Designing a nanobody against the toxin HicA

This site on HicA, a toxin from an Actinomycetes bacterium, poses a problem of mixed chemistry. Its helices and loops present hydrophobic side chains alongside acidic ones and exposed backbone. A binder has to cover the greasy surface without leaving polar groups cut off from water and unpaired.

The target sequence, possibly one domain of the protein, is: MKKIEKSLRNLRNNPENAQFAELLAVCVYFFGKPHRHGGSHIVFRTGLLEDPRIVIQARGKSAMGYQVRQLLMLIDKMERDSSHD

The starting nanobody is: QVQLVESGGGLVQAGDSLRLSCAASGRTLRYRPVGWFRQALGKEREFVAVISPGGDSTYYTDSVKGRFTISRDNAKNTVYLQMNSLKPEDTAVYYCARLRRLLLNFSRFRENVDYWGQGTQVTVSS

Structures and effects on binding all come from a prediction model, and none is measured. Numbering runs sequentially along each chain, without an antibody scheme, and residues belong to the binder unless marked as the target's. Each mutant is made from the running best, initially the starting nanobody, and compared with it.

The first mutant, S57->Y/N105->Q, has higher predicted affinity. In CDR2, S57 only grazes target Y29, whereas tyrosine lies against target M1, I4 and Y29. In CDR3, position 105 loses its hydrogen bond to target E5. The ring's wider hydrophobic coverage is the likelier benefit, although neither edit is tested alone. Both carry forward.

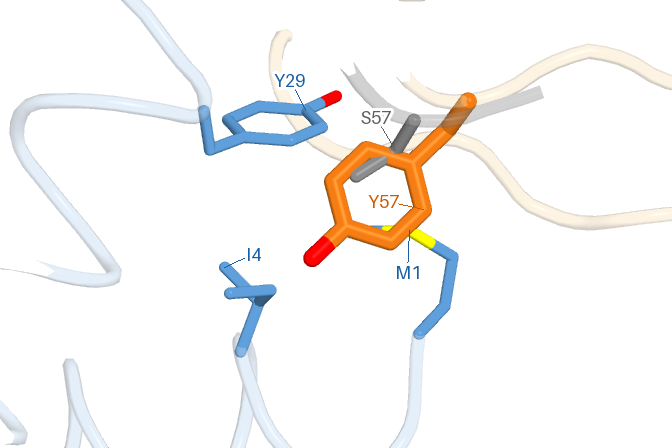
S57->Y beside target M1, I4 and Y29, with the old side chain gray, the new one orange and target residues blue. In every panel, a dashed line is a polar contact in that particular model; some don't hold up in repeat predictions, and the text doesn't count them.

With G54->S/R100->K, predicted affinity is lower. G54 in CDR2 makes a backbone-to-backbone hydrogen bond with target Y29, and serine still bonds to that backbone. Position 100 has no lasting contact either way. A side chain at 54 may disturb the loop's close approach, and Y57 does lose target I4.

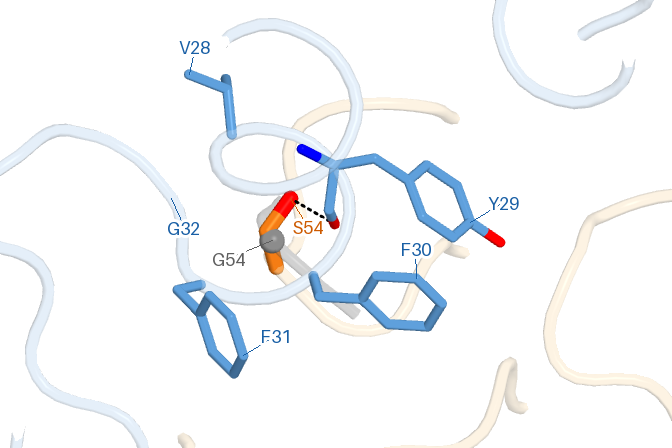
G54->S beside target V28 through G32.

T28->A/L102->F/F106->D lowers predicted affinity. Phenylalanine at 102 keeps leucine's contacts and adds target S82, but position 28 loses a faint contact with target G47, and aspartate at 106 gives up the packing against target M1. The binder also shifts and exchanges several polar contacts, so the cost cannot be assigned to one edit.

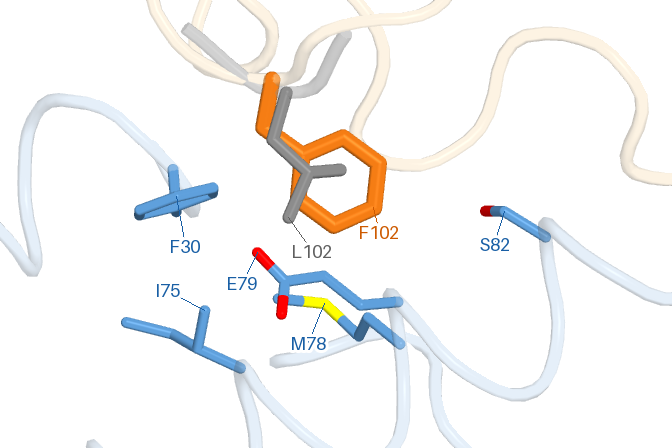
L102->F among target F30, I75, M78, E79 and S82.

For Y31->R/D56->K/Y57->L, predicted affinity is far lower. Beforehand, Y31 in CDR1 rests on target L48, M78 and D81, D56 brushes target V28, and Y57 covers target M1, I4 and Y29. The mutant cannot be placed reliably. Removing two rings while adding positive charge near hydrophobic surface is a plausible cause.

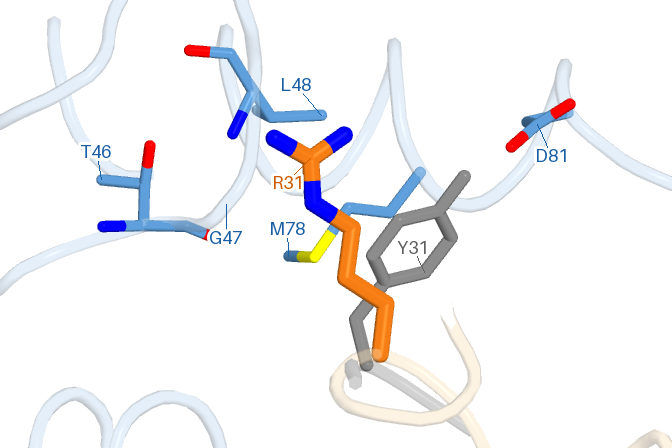
Y31->R laid onto the earlier design's pose, near target L48, M78 and D81.

Predicted affinity is higher with L29->F/L103->I. Position 29 makes no stable contact before or after. In CDR3, L103 touches target E5, Y29 and F30, and isoleucine adds target I4 and L8. Its branching may fit this helical surface better, though F29 could also help by shaping CDR1. Both edits join the running best.

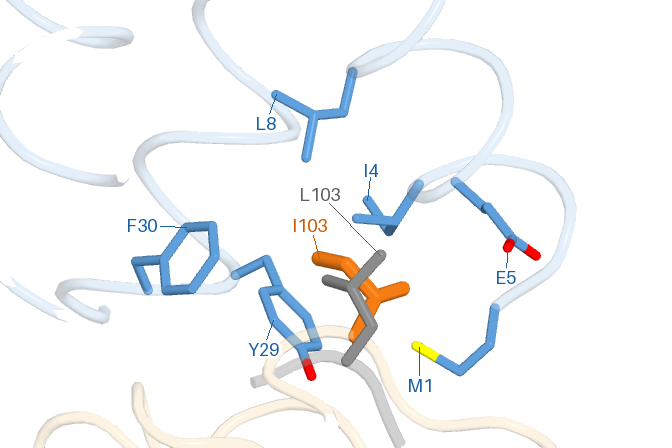
L103->I against target I4, E5, L8, Y29 and F30.

The CDR1 pair R27->T/T28->K gives lower predicted affinity. R27 reaches target L49 and hydrogen-bonds to the backbone of target G47, and the shorter threonine does neither. K28 lies against target D81 and D85 but lacks T28's hydrogen bond to the latter. Placing a positive charge near acids apparently does not repay these losses.

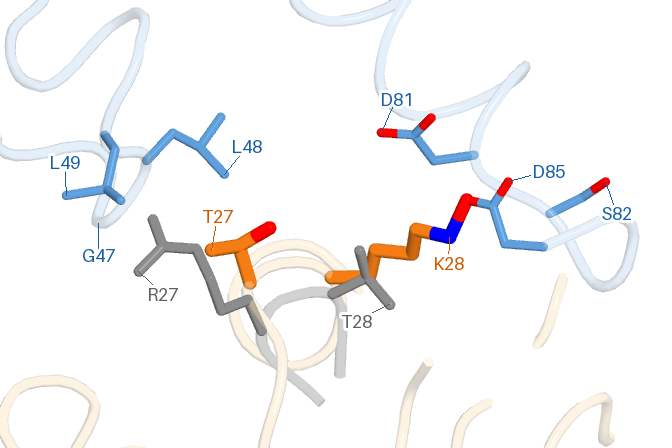
R27->T/T28->K near target G47, L49, D81, S82 and D85.

After P53->L/G54->N, predicted affinity is much lower. In the running best, P53 sits on target Y29 and F30, and the G54 backbone bonds to the backbones of both. No dependable pose emerges for the mutant. Rigid proline and tiny glycine probably allow a close-fitting turn that the larger pair cannot reproduce.

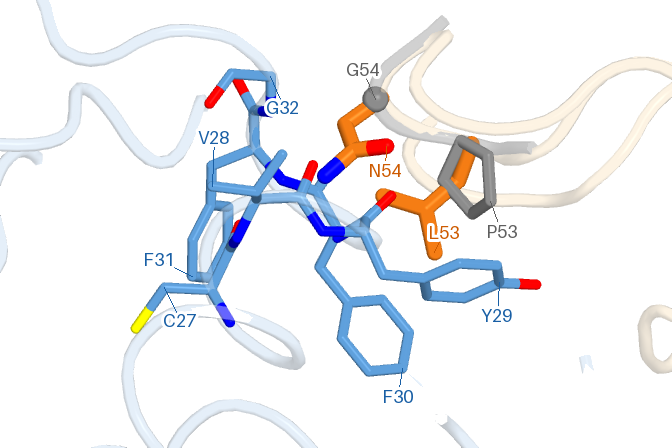
P53->L/G54->N laid onto the earlier design's pose, beside target C27 through G32.

L102->F/L104->D has lower predicted affinity. Both leucines hydrogen-bond through their backbones to target Y29, and both bonds disappear. Position 102 moves from target F30 and E79 to target M1 and Y29, while D104 only skims target M1 and K2. Aspartate seems a poor substitute for a leucine that packs against methionine.

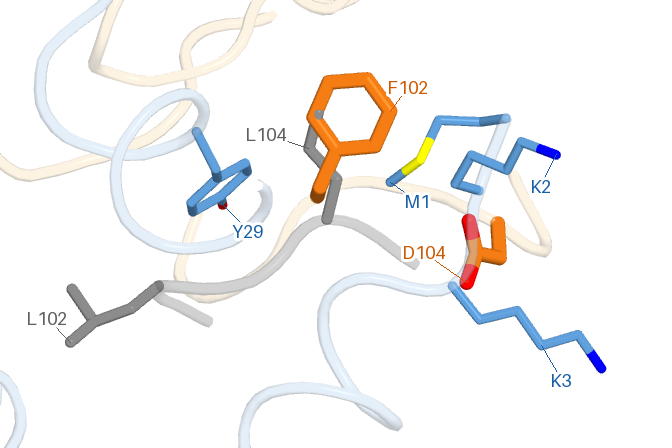
L102->F/L104->D near target M1, K2 and Y29, with the old binder laid onto the new pose.

Y31->M/F106->W leaves predicted affinity about the same. Methionine keeps target M78 and trades target L48 for target F30, F31 and L74. Tryptophan covers target M1 as phenylalanine does. Both positions appear to tolerate another hydrophobic side chain, but neither edit is kept.

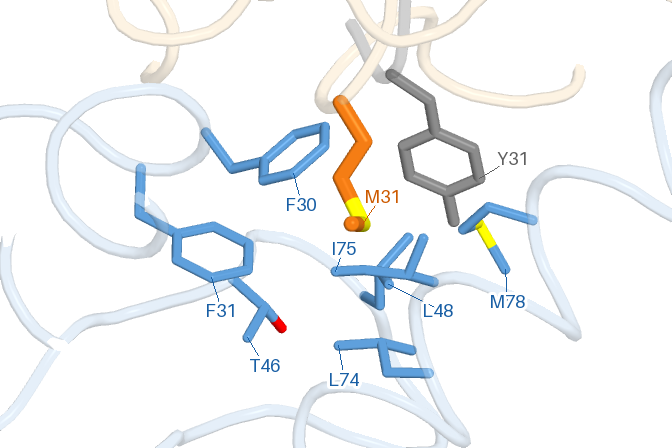
Y31->M among target F30, F31, L48, L74 and M78.

With R30->N/I103->V, predicted affinity falls. Asparagine loses arginine's contact with target G47. Valine, one carbon smaller than isoleucine, retains target I4 and E5 but no longer reaches target L8, Y29 or F30. R27 and T28 also lose contacts, so the cost could lie in either CDR1 or CDR3.

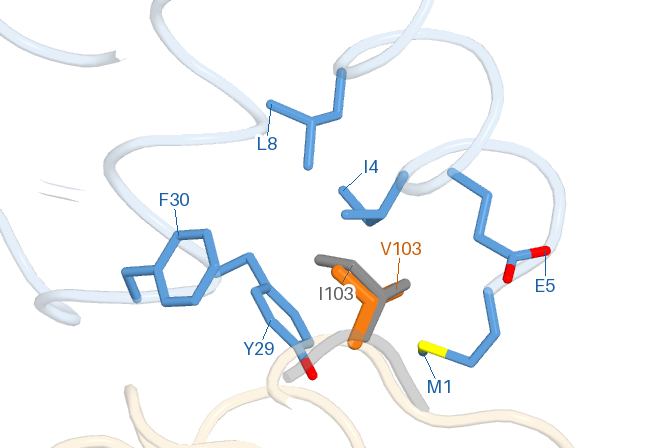
I103->V beside target I4, E5, L8, Y29 and F30.

R27->K/L102->K/Y115->F makes predicted affinity far lower. K27 loses arginine's hold on target G47 and L49, and F115, lacking a hydroxyl, loses the hydrogen bond to the backbone of target D85. K102 keeps its backbone bond but brings a charged side chain against target F30. These penalties may add up.

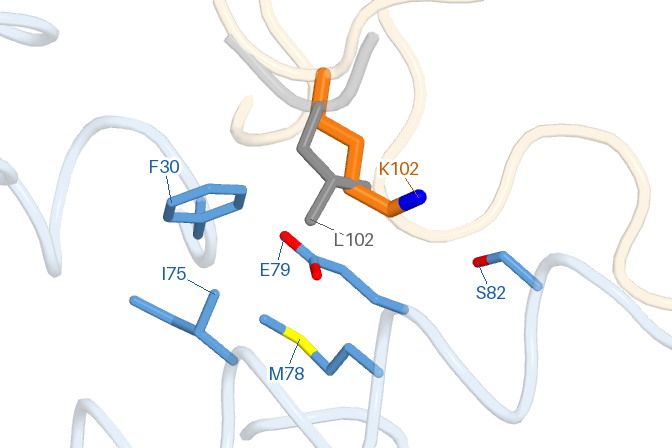
L102->K among target F30, I75, M78 and E79.

Predicted affinity is essentially unchanged by L102->F/L104->I. Both backbone bonds to target Y29 survive, I104 still meets target M1, and F102 adds target I75 and M78, while I103 loses target I4. Phenylalanine can apparently fit at 102, which casts suspicion on its companion edits in the earlier mutants. The running best stands.

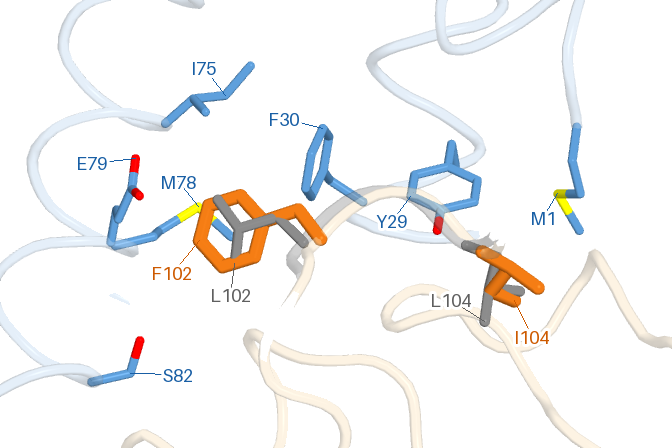
L102->F/L104->I near target M1, Y29, F30, I75 and M78.

For Y31->F/S52->A/G54->S, predicted affinity drops steeply. F31 retains target L48 and M78, and A52 still touches target Y29. S54 bonds to target Y29 but loses glycine's backbone bond to target F30, and several CDR1 contacts vanish. This again suggests a need for glycine, though the contacts hardly explain so large a drop.

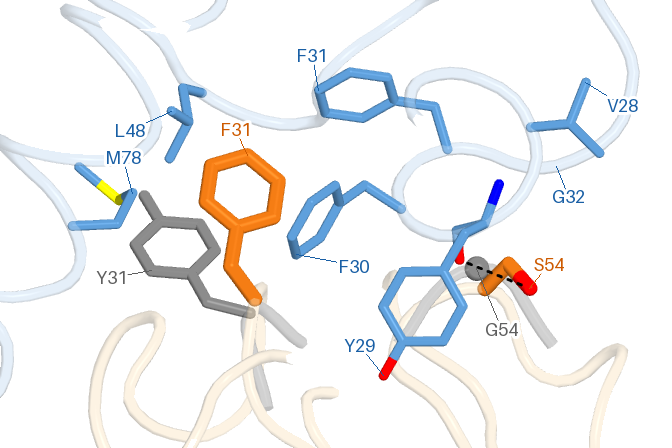
Y31->F/G54->S near target Y29, F30, F31, L48 and M78.

Y31->F/D56->E/I103->V yields higher predicted affinity. F31 keeps target L48 and M78 and adds target G47 and S82. Glutamate, one carbon longer than aspartate, settles against target V28, G32 and K33, which D56 only brushes. Valine gives up the same contacts as before, so gains at 31 and 56 may outweigh that loss. All three edits carry forward.

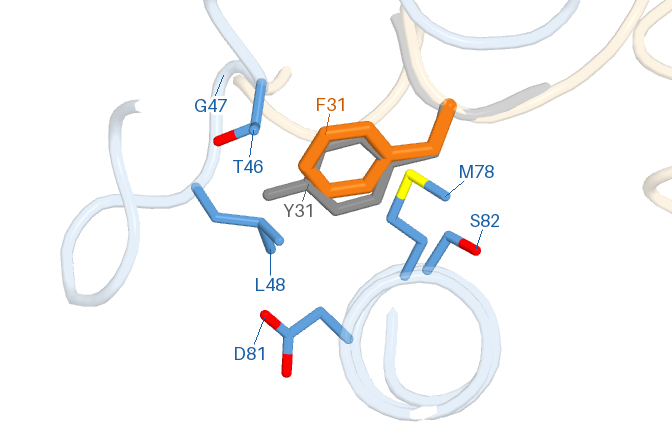
Y31->F among target G47, L48, M78, D81 and S82.

With E56->N/Y57->S/Q105->D, predicted affinity is lower. N56 keeps only target V28. Serine barely reaches target Y29, where tyrosine also covers target M1, I4 and V28. Q105 hydrogen-bonds to target E5 in the running best, but aspartate loses that contact and may be repelled. Each shorter side chain covers less of the target.

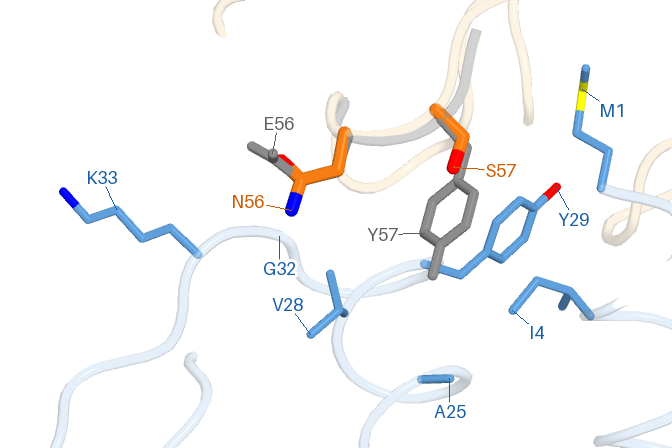
E56->N/Y57->S near target M1, I4, V28, Y29 and K33.

V103->E/Q105->D also lowers predicted affinity. E103 forms a salt bridge with target R12 in place of valine's packing on target I4 and E5. Position 105 loses its hydrogen bond to target E5, and L104 its backbone bond to target Y29. One salt bridge seems too little to offset this, especially with two added acids near a target glutamate.

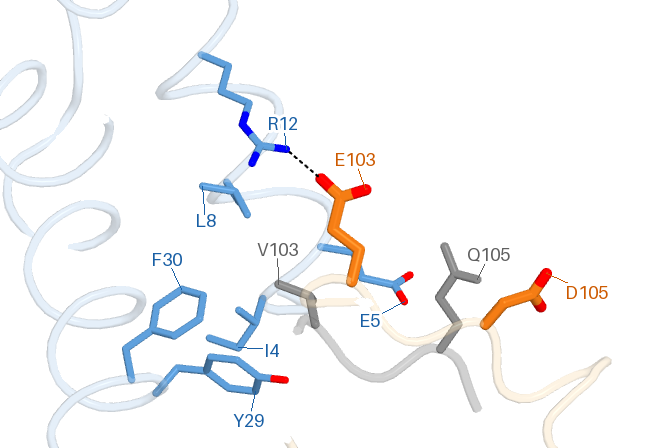
V103->E/Q105->D near target I4, E5, R12 and Y29.

Predicted affinity is far lower for G54->E/F106->Q. The edits replace the glycine that pairs with the backbone of target Y29 and F30, and the ring that covers target M1. The resulting pose is too uncertain to read, but crowding at 54 would fit every other substitution there.

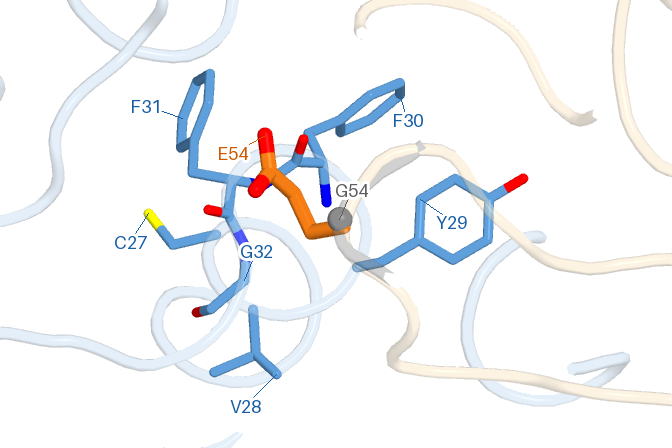
G54->E laid onto the earlier design's pose, beside target C27 through G32.

R32->N/Y57->W/R98->S has much lower predicted affinity. Beforehand, R32 hydrogen-bonds to target S82, S83 and the backbone of target E79, while R98 bonds to the backbone of target S82 and forms a salt bridge with target D85. The mutant has no trustworthy pose. Losing this network is a likely cause, although tryptophan might also fit poorly where Y57 meets target Y29.

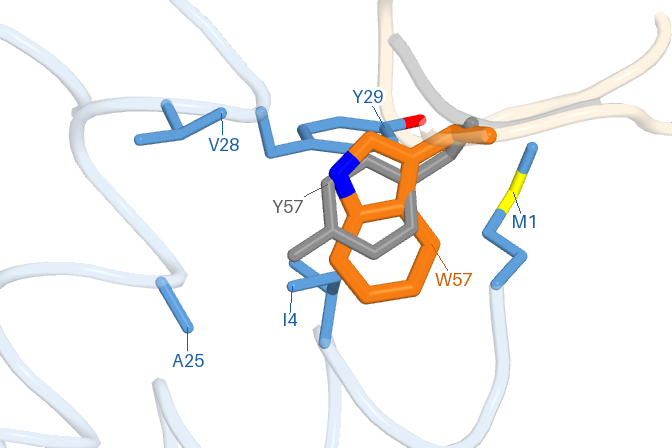
Y57->W near target M1, I4, A25, V28 and Y29.

The best design overall is the mutant made by Y31->F/D56->E/I103->V. Relative to the start it carries L29->F/Y31->F/D56->E/S57->Y/L103->V/N105->Q. Its predicted affinity is far higher, and its interface is modelled with confidence.

Its sequence is: QVQLVESGGGLVQAGDSLRLSCAASGRTFRFRPVGWFRQALGKEREFVAVISPGGEYTYYTDSVKGRFTISRDNAKNTVYLQMNSLKPEDTAVYYCARLRRLVLQFSRFRENVDYWGQGTQVTVSS

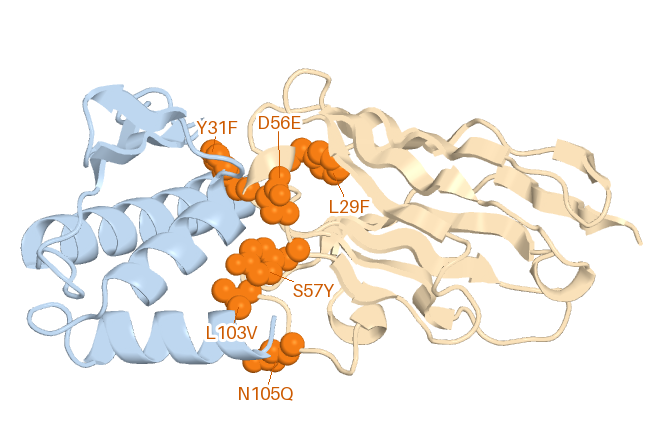
The final complex, with the target pale blue, the binder pale orange and side chains that differ from the start as orange spheres.

The predictions favor a binder that surrounds target Y29 and F30 with close backbone contacts and hydrophobic packing. In CDR2, that means P53 and G54 at the point of close approach, glutamate at 56 and tyrosine at 57. In CDR3, it means hydrophobic residues at 102 and 104, whose backbones bond to target Y29, a branched aliphatic residue at 103, a neutral amide at 105 facing target E5, and a ring at 106 over target M1. Position 31 suits a hydrophobic side chain against target L48 and M78. The polar end of the target is held by T28, R32, R98 and Y115, while R27 and R30 reach the loop spanning target G47 to L49.

Because the edits come in groups, these preferences are inferences. The predictions argue against replacing G54, putting charge at 31 or 102, adding acids from 103 through 106, and shortening the arginines that reach the target.